# An antibody Fv against a Lachnospiraceae ABC transporter ATP-binding protein

The surface that this antibody covers is made of β-strands and their adjoining loops on an ABC transporter ATP-binding protein from Lachnospiraceae. It mixes nonpolar valine and methionine side chains with charged lysine, glutamate and arginine, and it offers stretches of exposed backbone for hydrogen bonding.

Target sequence: MVEDLAATCNQLAIMHKGSFLYAGSMKNLAEEAQGKIWVCKVPDEEKAREVERKYRITSKQYVAGGLQLRVISEIQPELECMSVSATLEDAYIYFTNRYNK

Starting Fv: VH: QVQLVESGGGVAQPGRSLRLSCAASGFTSSGGIMHWVRQAPGKGLEWVAGISLYYSSIYYTDSVKGRFTISRDNSRSTLYLDINSLRAEDTAVYYCARRLPSRRYGNYYLWGLGTLVTVSS VL: DIQVTQSPSSLSAFVGDRVTITCRASQGIYNQLNWYQQKPGRAPKLLISSASRLQRGVPSRFTASGSGTHFTLTISSLQPEDFATYYCQQNYDFSVWAFGGGTKVDIK

In silico complex, binder last:
Amino acid sequence: MVEDLAATCNQLAIMHKGSFLYAGSMKNLAEEAQGKIWVCKVPDEEKAREVERKYRITSKQYVAGGLQLRVISEIQPELECMSVSATLEDAYIYFTNRYNK
Amino acid sequence: QVQLVESGGGVAQPGRSLRLSCAASGFTSSGGIMHWVRQAPGKGLEWVAGISLYYSSIYYTDSVKGRFTISRDNSRSTLYLDINSLRAEDTAVYYCARRLPSRRYGNYYLWGLGTLVTVSS
Amino acid sequence: DIQVTQSPSSLSAFVGDRVTITCRASQGIYNQLNWYQQKPGRAPKLLISSASRLQRGVPSRFTASGSGTHFTLTISSLQPEDFATYYCQQNYDFSVWAFGGGTKVDIK
């Protein structure tokens, strides 16, 4: 897990084991994840577990419309999904997930 | 070319039933959510019901549960709202709305022109 | 259920005035809030998606911002054609919508 985060006004650095994974603007970090974040509906926890096995999930929430999963994927998942803009947290997870391969 | 056209509104007595239709042209998909939204005279917008075309999941606002039924036909070109046990407070313009697919974030929503339901004795 | 509340419920302003409408969500909804304009006898028209994304054909005097639970719509210089009612709408739960109570804008 990447725990070394340094940030100032509009700049941040992400370090893992003494190496920079990212150093630059917060805007540029978020930009790298744009188009990669999806909010998806699933009917129940069983289906959610299937999705979690196939995709990286950054959050799971119950809402009145059912269970929603925030999914990182290069292409639209085969689910009832809406493409959403990336938050800084999404970008951080997307960026670190790429480097854990 | 994509259009939503509502029909089936009219004047009805309390306790009777009506079927509203929303015909979609120029677009068919196995996915997406379609919605019914109503607006009583002089009042705000109220979401009524939704149906997921992908999972066939159905959602209702609390005030209409047990009386309203949302459904679609097998062609998936027509959305229905069956309004049973009509009450005076169901008097409203009823709109259907649908999310249009987009390869970009920031989805579009298409609205029909609405159909008026008037419940009076 | 995600609720949104809108203020003020109505306002009157002169042409050229700056007006601001506020919408608050009952929980965090990221930027998943839409703004609609509705004129009498017409269907609602989407003005703003995703909290701040201006729809095509919407005048640049309309701006919007916010995230989380607090959102604003601003008209920088009110015009006669802006007479309408404005609604916010949460779209984080995209299966179960909720609309604000509306803000009626009267031009004097």

All structures here are computed models, and every outcome is a prediction drawn from them rather than a measurement. Binder residues carry the prefix H: or L: for the heavy or light chain, while target residues have none. Numbering runs sequentially along each chain and follows no antibody scheme. Each round mutates the incumbent, the best design so far, and is compared with it.

## The heavy-chain loops and CDR-L1

Round 1 combines H:Y54W, H:R99K and L:S95A, and is predicted to be strongly deleterious. In the starting design, H:Tyr54 lies against Leu79 and Glu80 and hydrogen-bonds to the Glu78 backbone, H:Arg99 bonds to the Cys81 backbone, and L:Ser95 bonds to Lys41. Each mutation removes or reshapes a polar group in use, but the variant cannot be placed reliably and no single cause can be assigned. The starting design remains the incumbent.

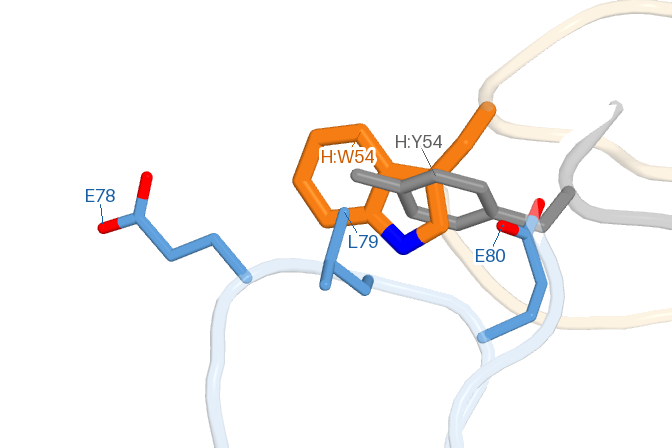
H:Y54W beside Glu78, Leu79 and Glu80, with the old side chain in gray, the new one in orange and target residues in blue. Throughout, dashed lines are the polar contacts of just the one model drawn; the text goes by what most predictions agree on, which may be fewer bonds.

Round 2 introduces H:I33G and H:G106D, which together are predicted to boost binding. H:Ile33 only grazes Glu80, as H:Gly106 does Ser83, and neither replacement holds a steady contact. Elsewhere, L:Gln27 gains a hydrogen bond to Gln61 and L:Gln32 to Arg70, while H:Gly32, H:Tyr54 and H:Tyr55 lose theirs. This exchange does not clearly explain the gain, which may reflect altered loop conformations. Both mutations are carried forward.

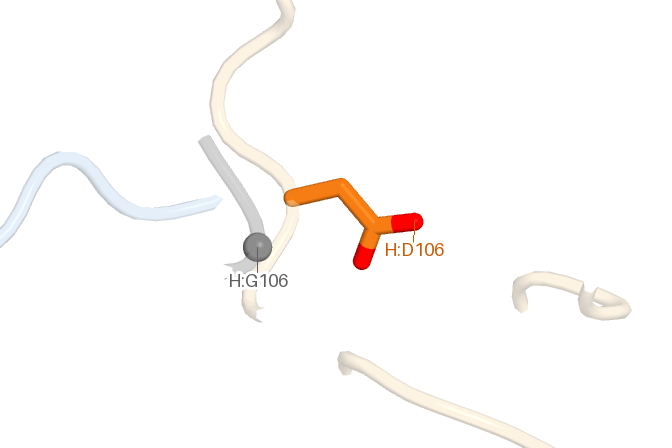
H:G106D, with no target residue near enough to be drawn.

In round 3, L:Q32M is predicted to be roughly neutral. The glutamine bonds to Arg70 and rests against Val84. Methionine gives up the bond, keeps Val84 and adds Met82, while H:Asn107 picks up a bond to the Ser83 backbone. The new contacts appear to offset the lost one, and the incumbent keeps its glutamine.

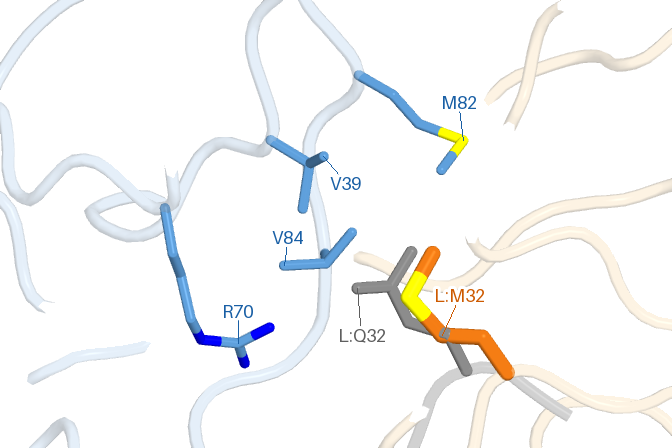
L:Q32M among Val39, Arg70, Met82 and Val84.

## CDR-L3 between Lys41 and the Val63–Gly65 loop

Round 4 makes L:D93S, and the variant is far less likely to bind, by the model. L:Asp93 forms a salt bridge with Lys41, sits against Val63 and hydrogen-bonds to the backbone of Ala64 and Gly65. With serine, no dependable binding geometry emerges. A short, neutral side chain presumably cannot pair with the lysine and hold the loop as a carboxylate does. The mutation is discarded.

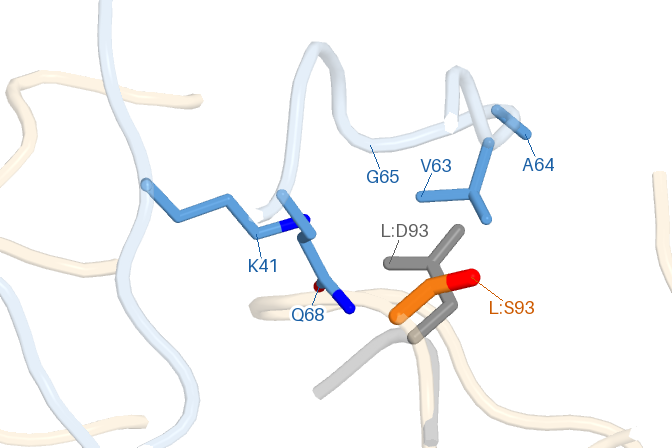
L:D93S laid onto the earlier design's pose, near Lys41, Val63, Ala64 and Gly65.

Round 5 pairs L:D93L with L:V96Q and comes out far behind in the prediction. Leucine is branched like aspartate but offers neither a charge for Lys41 nor acceptors for the loop backbone. Glutamine also puts a longer, polar side chain where L:Val96 meets Ala64. The placement of the Fv becomes uncertain, and round 4 suggests that losing the aspartate could suffice. Neither mutation is kept.

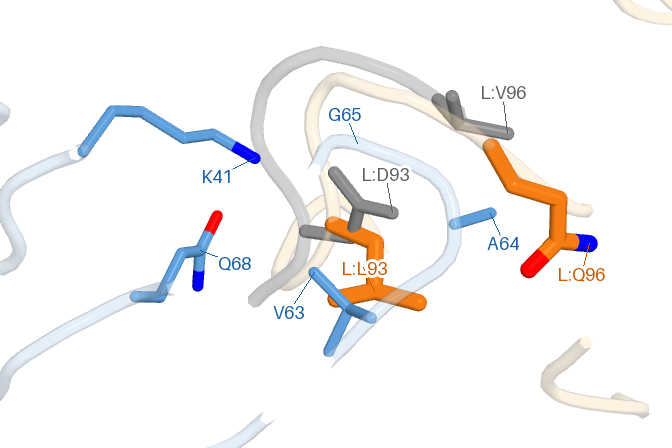
L:D93L and L:V96Q overlaid on the earlier pose, with Lys41, Val63, Ala64, Gly65 and Gln68.

## CDR-H3 and CDR-H2

Round 6 tests H:R104K, which is predicted to be beneficial. The arginine forms a salt bridge with Glu31, whereas the lysine merely brushes Ser83. Meanwhile, H:Tyr55 settles against Lys41 and regains its bond to that residue's backbone, and H:Asn107 bonds to the Ser83 backbone. One reading is that releasing a peripheral salt bridge lets the heavy chain sit better on the strands. This variant becomes the incumbent.

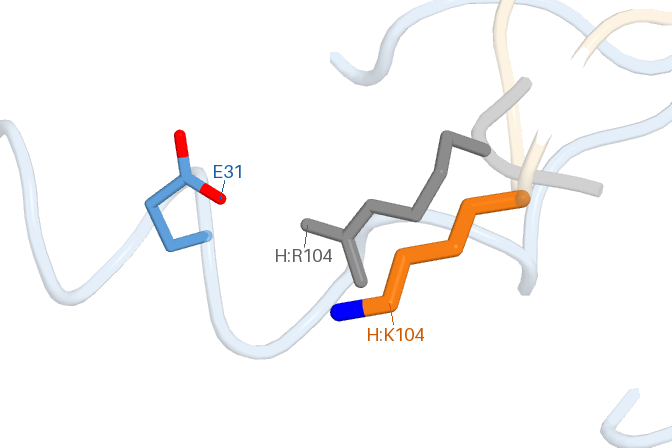
H:R104K and target Glu31.

In round 7, H:Y54G is predicted to diminish binding. The tyrosine ring covers Leu79 and Glu80, but glycine scarcely reaches Glu80, and neighboring H:Tyr55 loses its bond to the Lys41 backbone. The ring probably supplies useful packing, and glycine may also loosen the loop. H:Tyr54 stays.

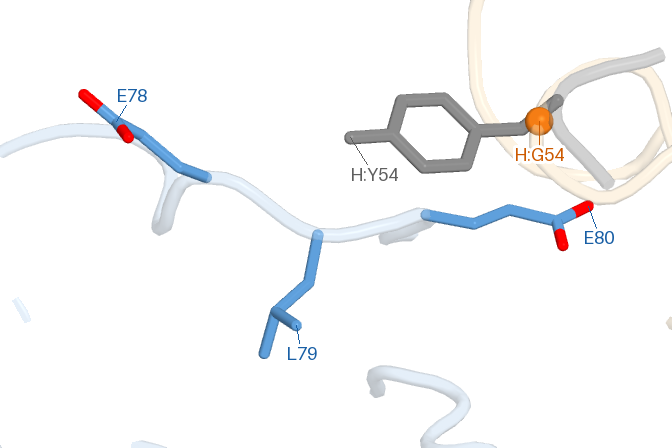
H:Y54G next to Glu78, Leu79 and Glu80.

## CDR-L1, CDR-L3 and the surface around Gln68

Round 8 brings together H:K104S, L:G28A and L:D93Q, and is predicted to destabilize the complex severely. H:Lys104 has only a glancing contact with Ser83, and L:Gly28 has no persistent partner, so the aspartate is the likeliest source of the loss. Glutamine can hydrogen-bond, but it is longer and cannot form the salt bridge with Lys41. The model yields no trustworthy complex, and the incumbent stands.

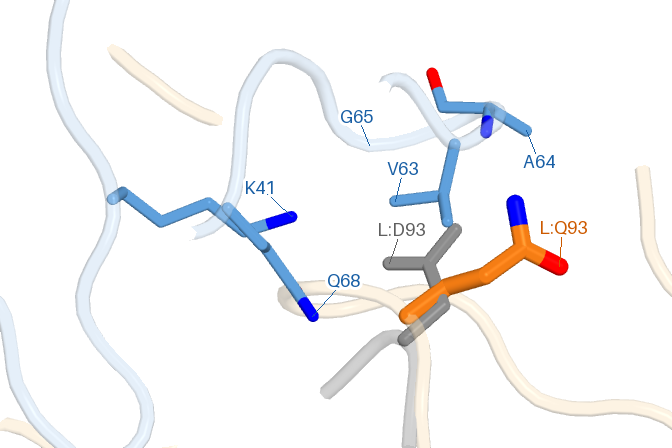
L:D93Q placed on the earlier pose, facing Lys41, Val63, Ala64 and Gly65.

With H:S56G, L:N31S and L:Y92F, round 9 comes out ahead in the prediction. L:Phe92 lacks the tyrosine's hydrogen bond to Gln61, yet its ring still lies on Gln61 and Val63 and its backbone still bonds to Gln68. L:Ser31 only skims Ser85, whose backbone the asparagine engages, and H:56 makes no lasting contact as either residue. L:Tyr30 gains packing against Thr87, while the bonds from L:Gln32 to Arg70 and from L:Ser50 to Ser85 disappear.

Exposed hydrogen bonds compete with water, so trading them for packing may cost little, although no one mutation can be credited. All three pass into the new incumbent.

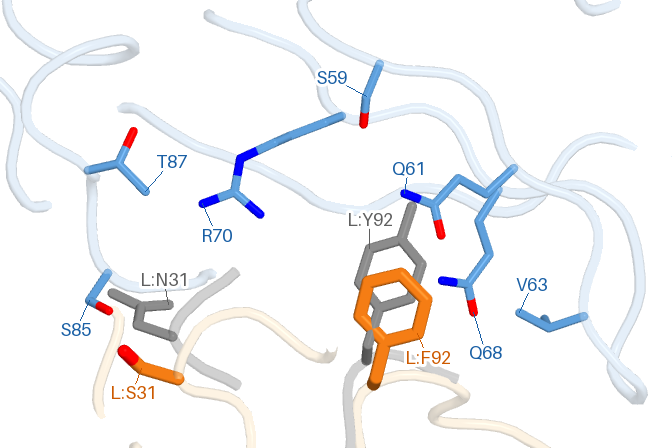
L:Y92F and L:N31S with Gln61, Val63, Gln68, Arg70, Ser85 and Thr87.

Round 10 reverses a charge with L:D93R and is predicted to diminish binding sharply. A long, positive side chain replaces the carboxylate that joins Lys41 to the Ala64–Gly65 backbone, and the Fv finds no well-defined position. Repulsion and crowding are plausible, though the neutral replacements suggest that removing the carboxylate is already enough. The aspartate is retained.

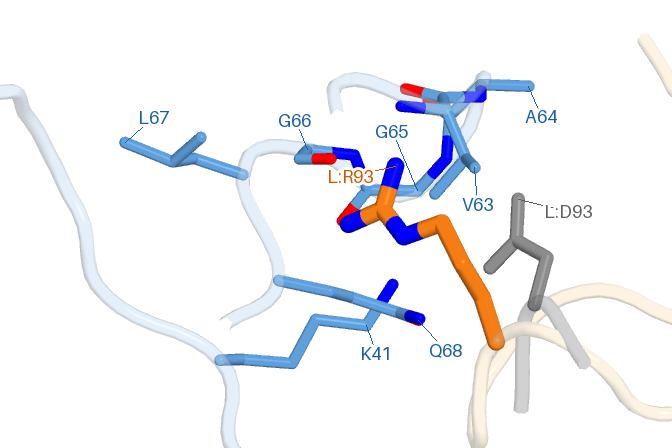
L:D93R superimposed on the earlier pose, beside Lys41 and the stretch from Val63 to Gln68.

Round 11 applies L:N91K, L:F92N and L:S95F, a set predicted to be highly deleterious. In the incumbent, L:Asn91 is in marginal contact with Met82, as L:Ser95 is with Lys41 and Gly65, and both give way to larger residues. Asparagine at L:92 also removes the ring that covers Gln61 and Val63. Crowding or lost packing could be responsible, but the modeled complex is too uncertain to tell. The set is dropped.

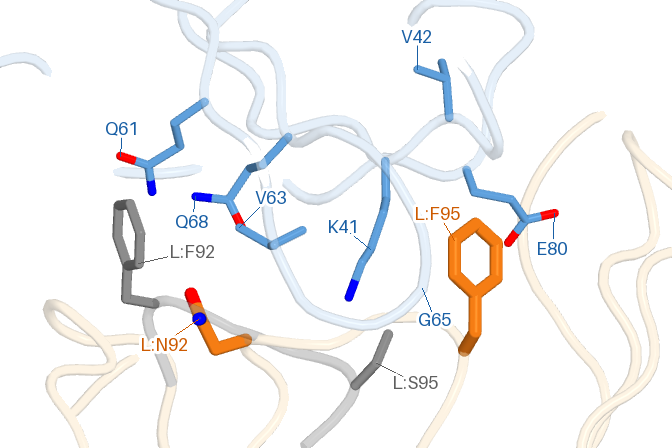
L:F92N and L:S95F with Lys41, Gln61, Val63, Gly65, Gln68 and Glu80.

Round 12, comprising H:Y59N, H:R103G and L:D93G, leaves the Fv much less likely to bind, by the model. H:Tyr59 leans on Gly65 and bonds to its backbone, so this variant alters both of the side chains that hydrogen-bond to that loop. H:Arg103 has only faint contact with Gly35 and Ser83. No reliable pose results, as with every other replacement of L:Asp93, and the heavy-chain effects cannot be separated. The incumbent is unchanged.

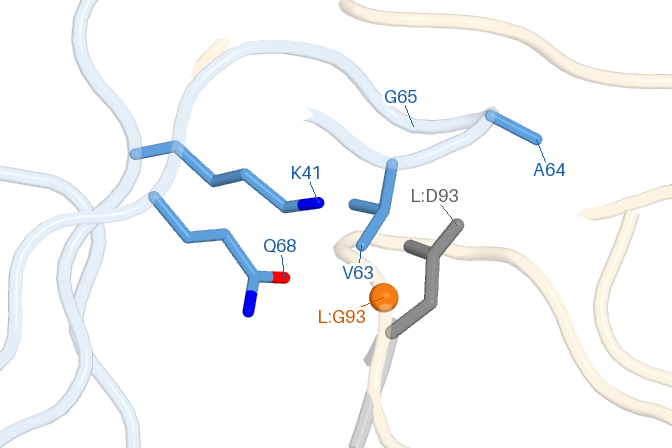
L:D93G laid onto the earlier pose, opposite Lys41, Val63, Ala64 and Gly65.

In round 13, L:Y30E, L:F94R and L:S95L are predicted to destabilize the complex greatly. L:Phe94 occupies a patch formed by Val39, Lys41, Glu80, Cys81 and Met82, where an aromatic ring suits both the nonpolar residues and the aliphatic stems of the charged ones. Arginine would bring a positive charge beside Lys41. The variant also removes the L:Tyr30 ring from Arg70 and Thr87 and enlarges L:Ser95. Without a credible pose these explanations remain tentative, and none of the mutations is adopted.

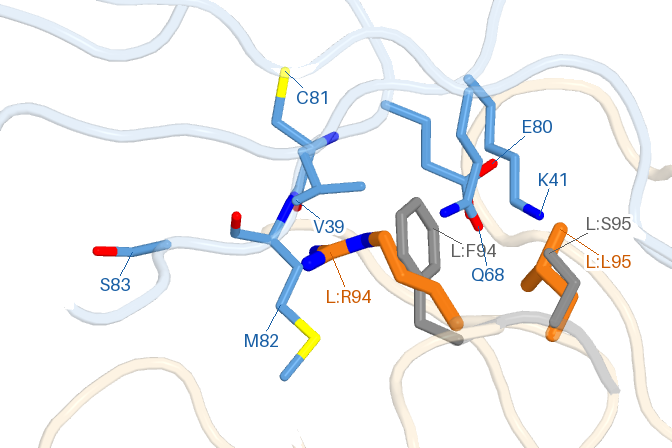
L:F94R and L:S95L overlaid on the earlier pose, near Val39, Lys41, Glu80, Cys81 and Met82.

## The Glu78–Ser83 segment

Round 14 makes H:S52E, which is predicted to be deleterious. The serine hydroxyl hydrogen-bonds to Glu80, whereas glutamate simply presses against Lys41 and Glu80. The backbones of H:Leu53 and H:Tyr54 now bond to Glu80, but H:Tyr55 loses its hold on both Lys41 and Glu80. A larger, like-charged neighbor for Glu80 seems to force an unfavorable rearrangement of CDR-H2. The serine is kept.

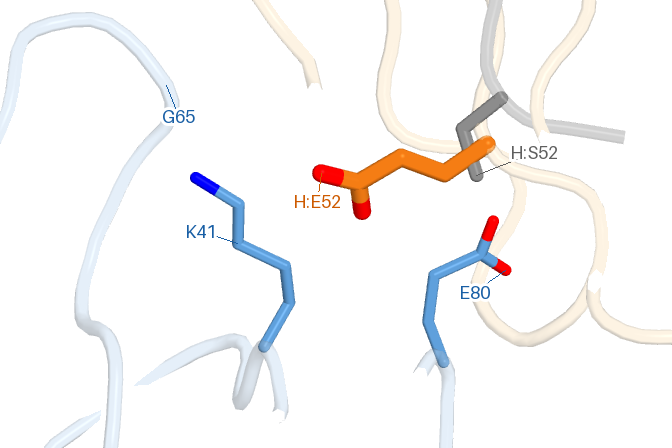
H:S52E with Lys41, Gly65 and Glu80.

Round 15 couples H:Y54S with L:S95L and comes out behind in the prediction. In this incumbent, H:Tyr54 bonds to the Glu78 backbone and covers Leu79 and Glu80, while serine retains only a trace of the Glu80 contact. L:Leu95 adds packing against Lys41 and Glu80, but H:Tyr55 and H:Tyr59 lose their bonds to the target backbone. The result agrees with round 7 in suggesting that small residues serve poorly at H:54, though the leucine may contribute. Both mutations are set aside.

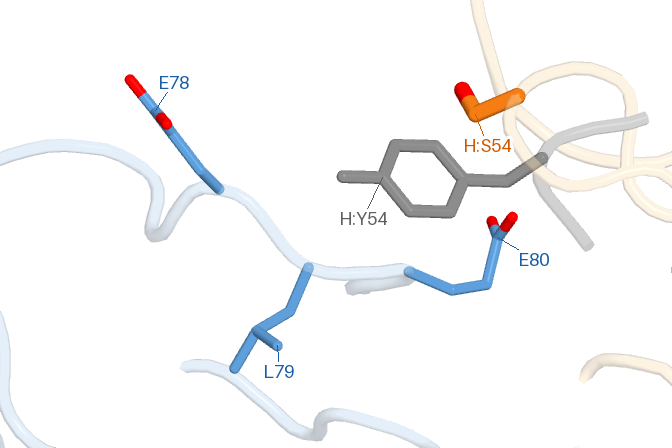
H:Y54S alongside Glu78, Leu79 and Glu80.

Round 16 introduces H:S52A, H:R103F and H:N107A, and is predicted to diminish binding greatly. H:Ala52 still touches Glu80 but has no hydroxyl to bond with it. H:Ala107 loses the asparagine's contact with Met82 and its bond to the Ser83 backbone, and H:Phe103 finds no stable partner. H:Tyr55 and H:Tyr59 again lose their bonds to the target backbone. New contacts, including those of L:Phe94 with Gln68, apparently cannot offset these polar losses, and the incumbent holds.

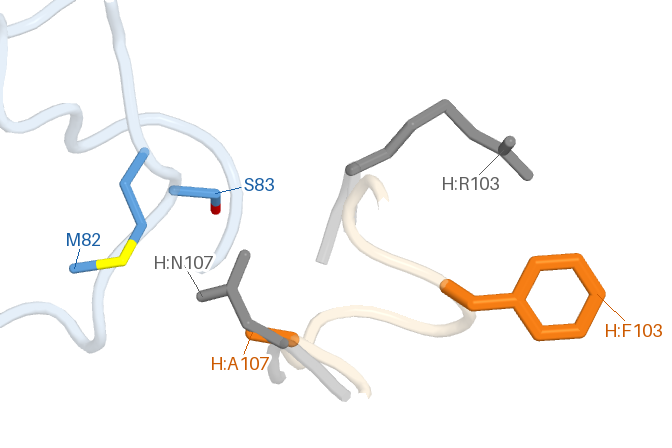
H:N107A and H:R103F near Met82 and Ser83.

## The strand faces beneath CDR-L3

In round 17, H:Y55T, L:N91V and L:F94G put the design far behind in the prediction. Glycine strips away the ring that covers Val39, Met82 and their neighbors, and threonine is probably too short to span Lys41 and Glu80 as H:Tyr55 does. Valine replaces an asparagine that hardly meets Met82. The model cannot settle on an arrangement, and lost aromatic packing is a likely but unisolated cause. The variant is not retained.

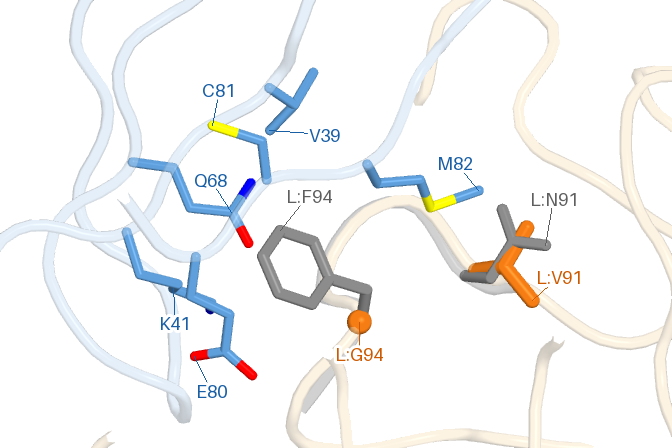
L:F94G and L:N91V placed on the earlier pose, with Val39, Lys41, Glu80, Cys81 and Met82.

Round 18 combines H:R103Y with L:F92I and is predicted to be strongly deleterious. H:Tyr103 grazes Gly35 and Ser83 much as the arginine does. L:Ile92 preserves the backbone bond to Gln68 but loses the packing against Gln61 and Val63. The Fv shifts, gaining heavy-chain contacts with Glu78, Glu80 and Cys81 while H:Tyr55 and H:Tyr59 lose their bonds to Lys41 and Gly65. A β-branched side chain may be a poor substitute for the flat ring, although neither mutation is tested alone. Both are discarded.

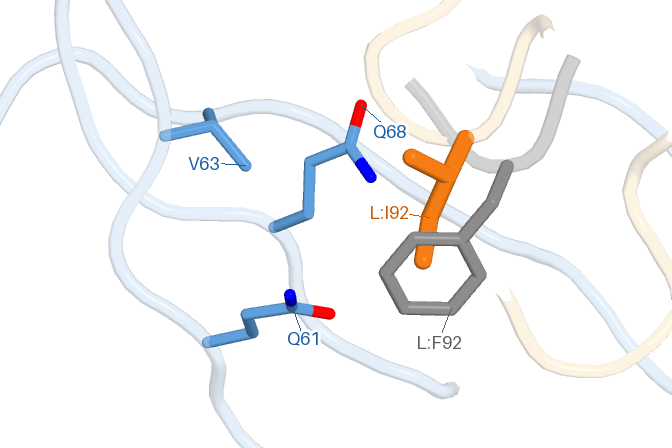
L:F92I beside Gln61, Val63 and Gln68.

## The whole interface

The best design overall is the incumbent from round 9, which carries H:I33G, H:S56G, H:R104K, H:G106D, L:N31S and L:Y92F. By the model, it is far more likely to bind than the starting Fv.

Final Fv: VH: QVQLVESGGGVAQPGRSLRLSCAASGFTSSGGGMHWVRQAPGKGLEWVAGISLYYGSIYYTDSVKGRFTISRDNSRSTLYLDINSLRAEDTAVYYCARRLPSRKYDNYYLWGLGTLVTVSS VL: DIQVTQSPSSLSAFVGDRVTITCRASQGIYSQLNWYQQKPGRAPKLLISSASRLQRGVPSRFTASGSGTHFTLTISSLQPEDFATYYCQQNFDFSVWAFGGGTKVDIK

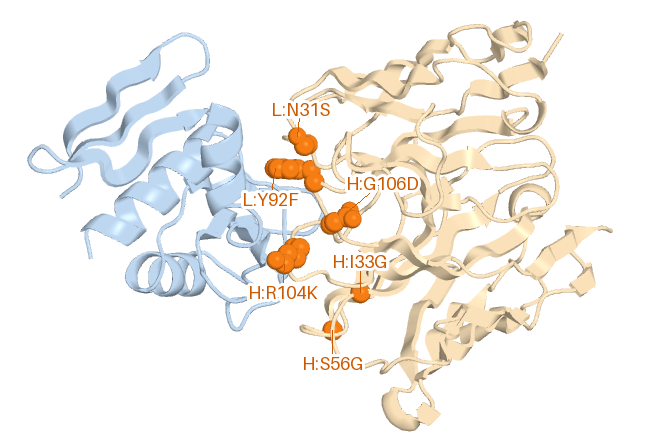
The final complex, with the target in pale blue, the binder in pale orange and side chains that differ from the start as orange spheres.

The predictions most clearly favor aspartate at L:93, where a short, negative side chain joins Lys41 to the Ala64–Gly65 backbone. They also favor aromatic rings on either side of it, at L:92 over Gln61 and Val63 and at L:94 over Val39 and Met82, though that evidence comes from combined mutations. The ring at L:92 appears to need no hydroxyl.

On the heavy chain, the predictions favor a small hydrogen-bond donor at H:52 for Glu80 and tyrosine at H:54 over Leu79. H:Tyr55, H:Tyr59, H:Arg99 and H:Asn107 bond to the target backbone and seem worth preserving, although none is varied alone. The modeled gains come from changes at lightly engaged or peripheral positions and from conservative substitutions, even when a salt bridge or hydrogen bond is given up. The changes to avoid, according to the predictions, are replacing the L:93 carboxylate, placing an acid at H:52 beside Glu80, and exchanging the interface's aromatic rings for small, branched or charged side chains.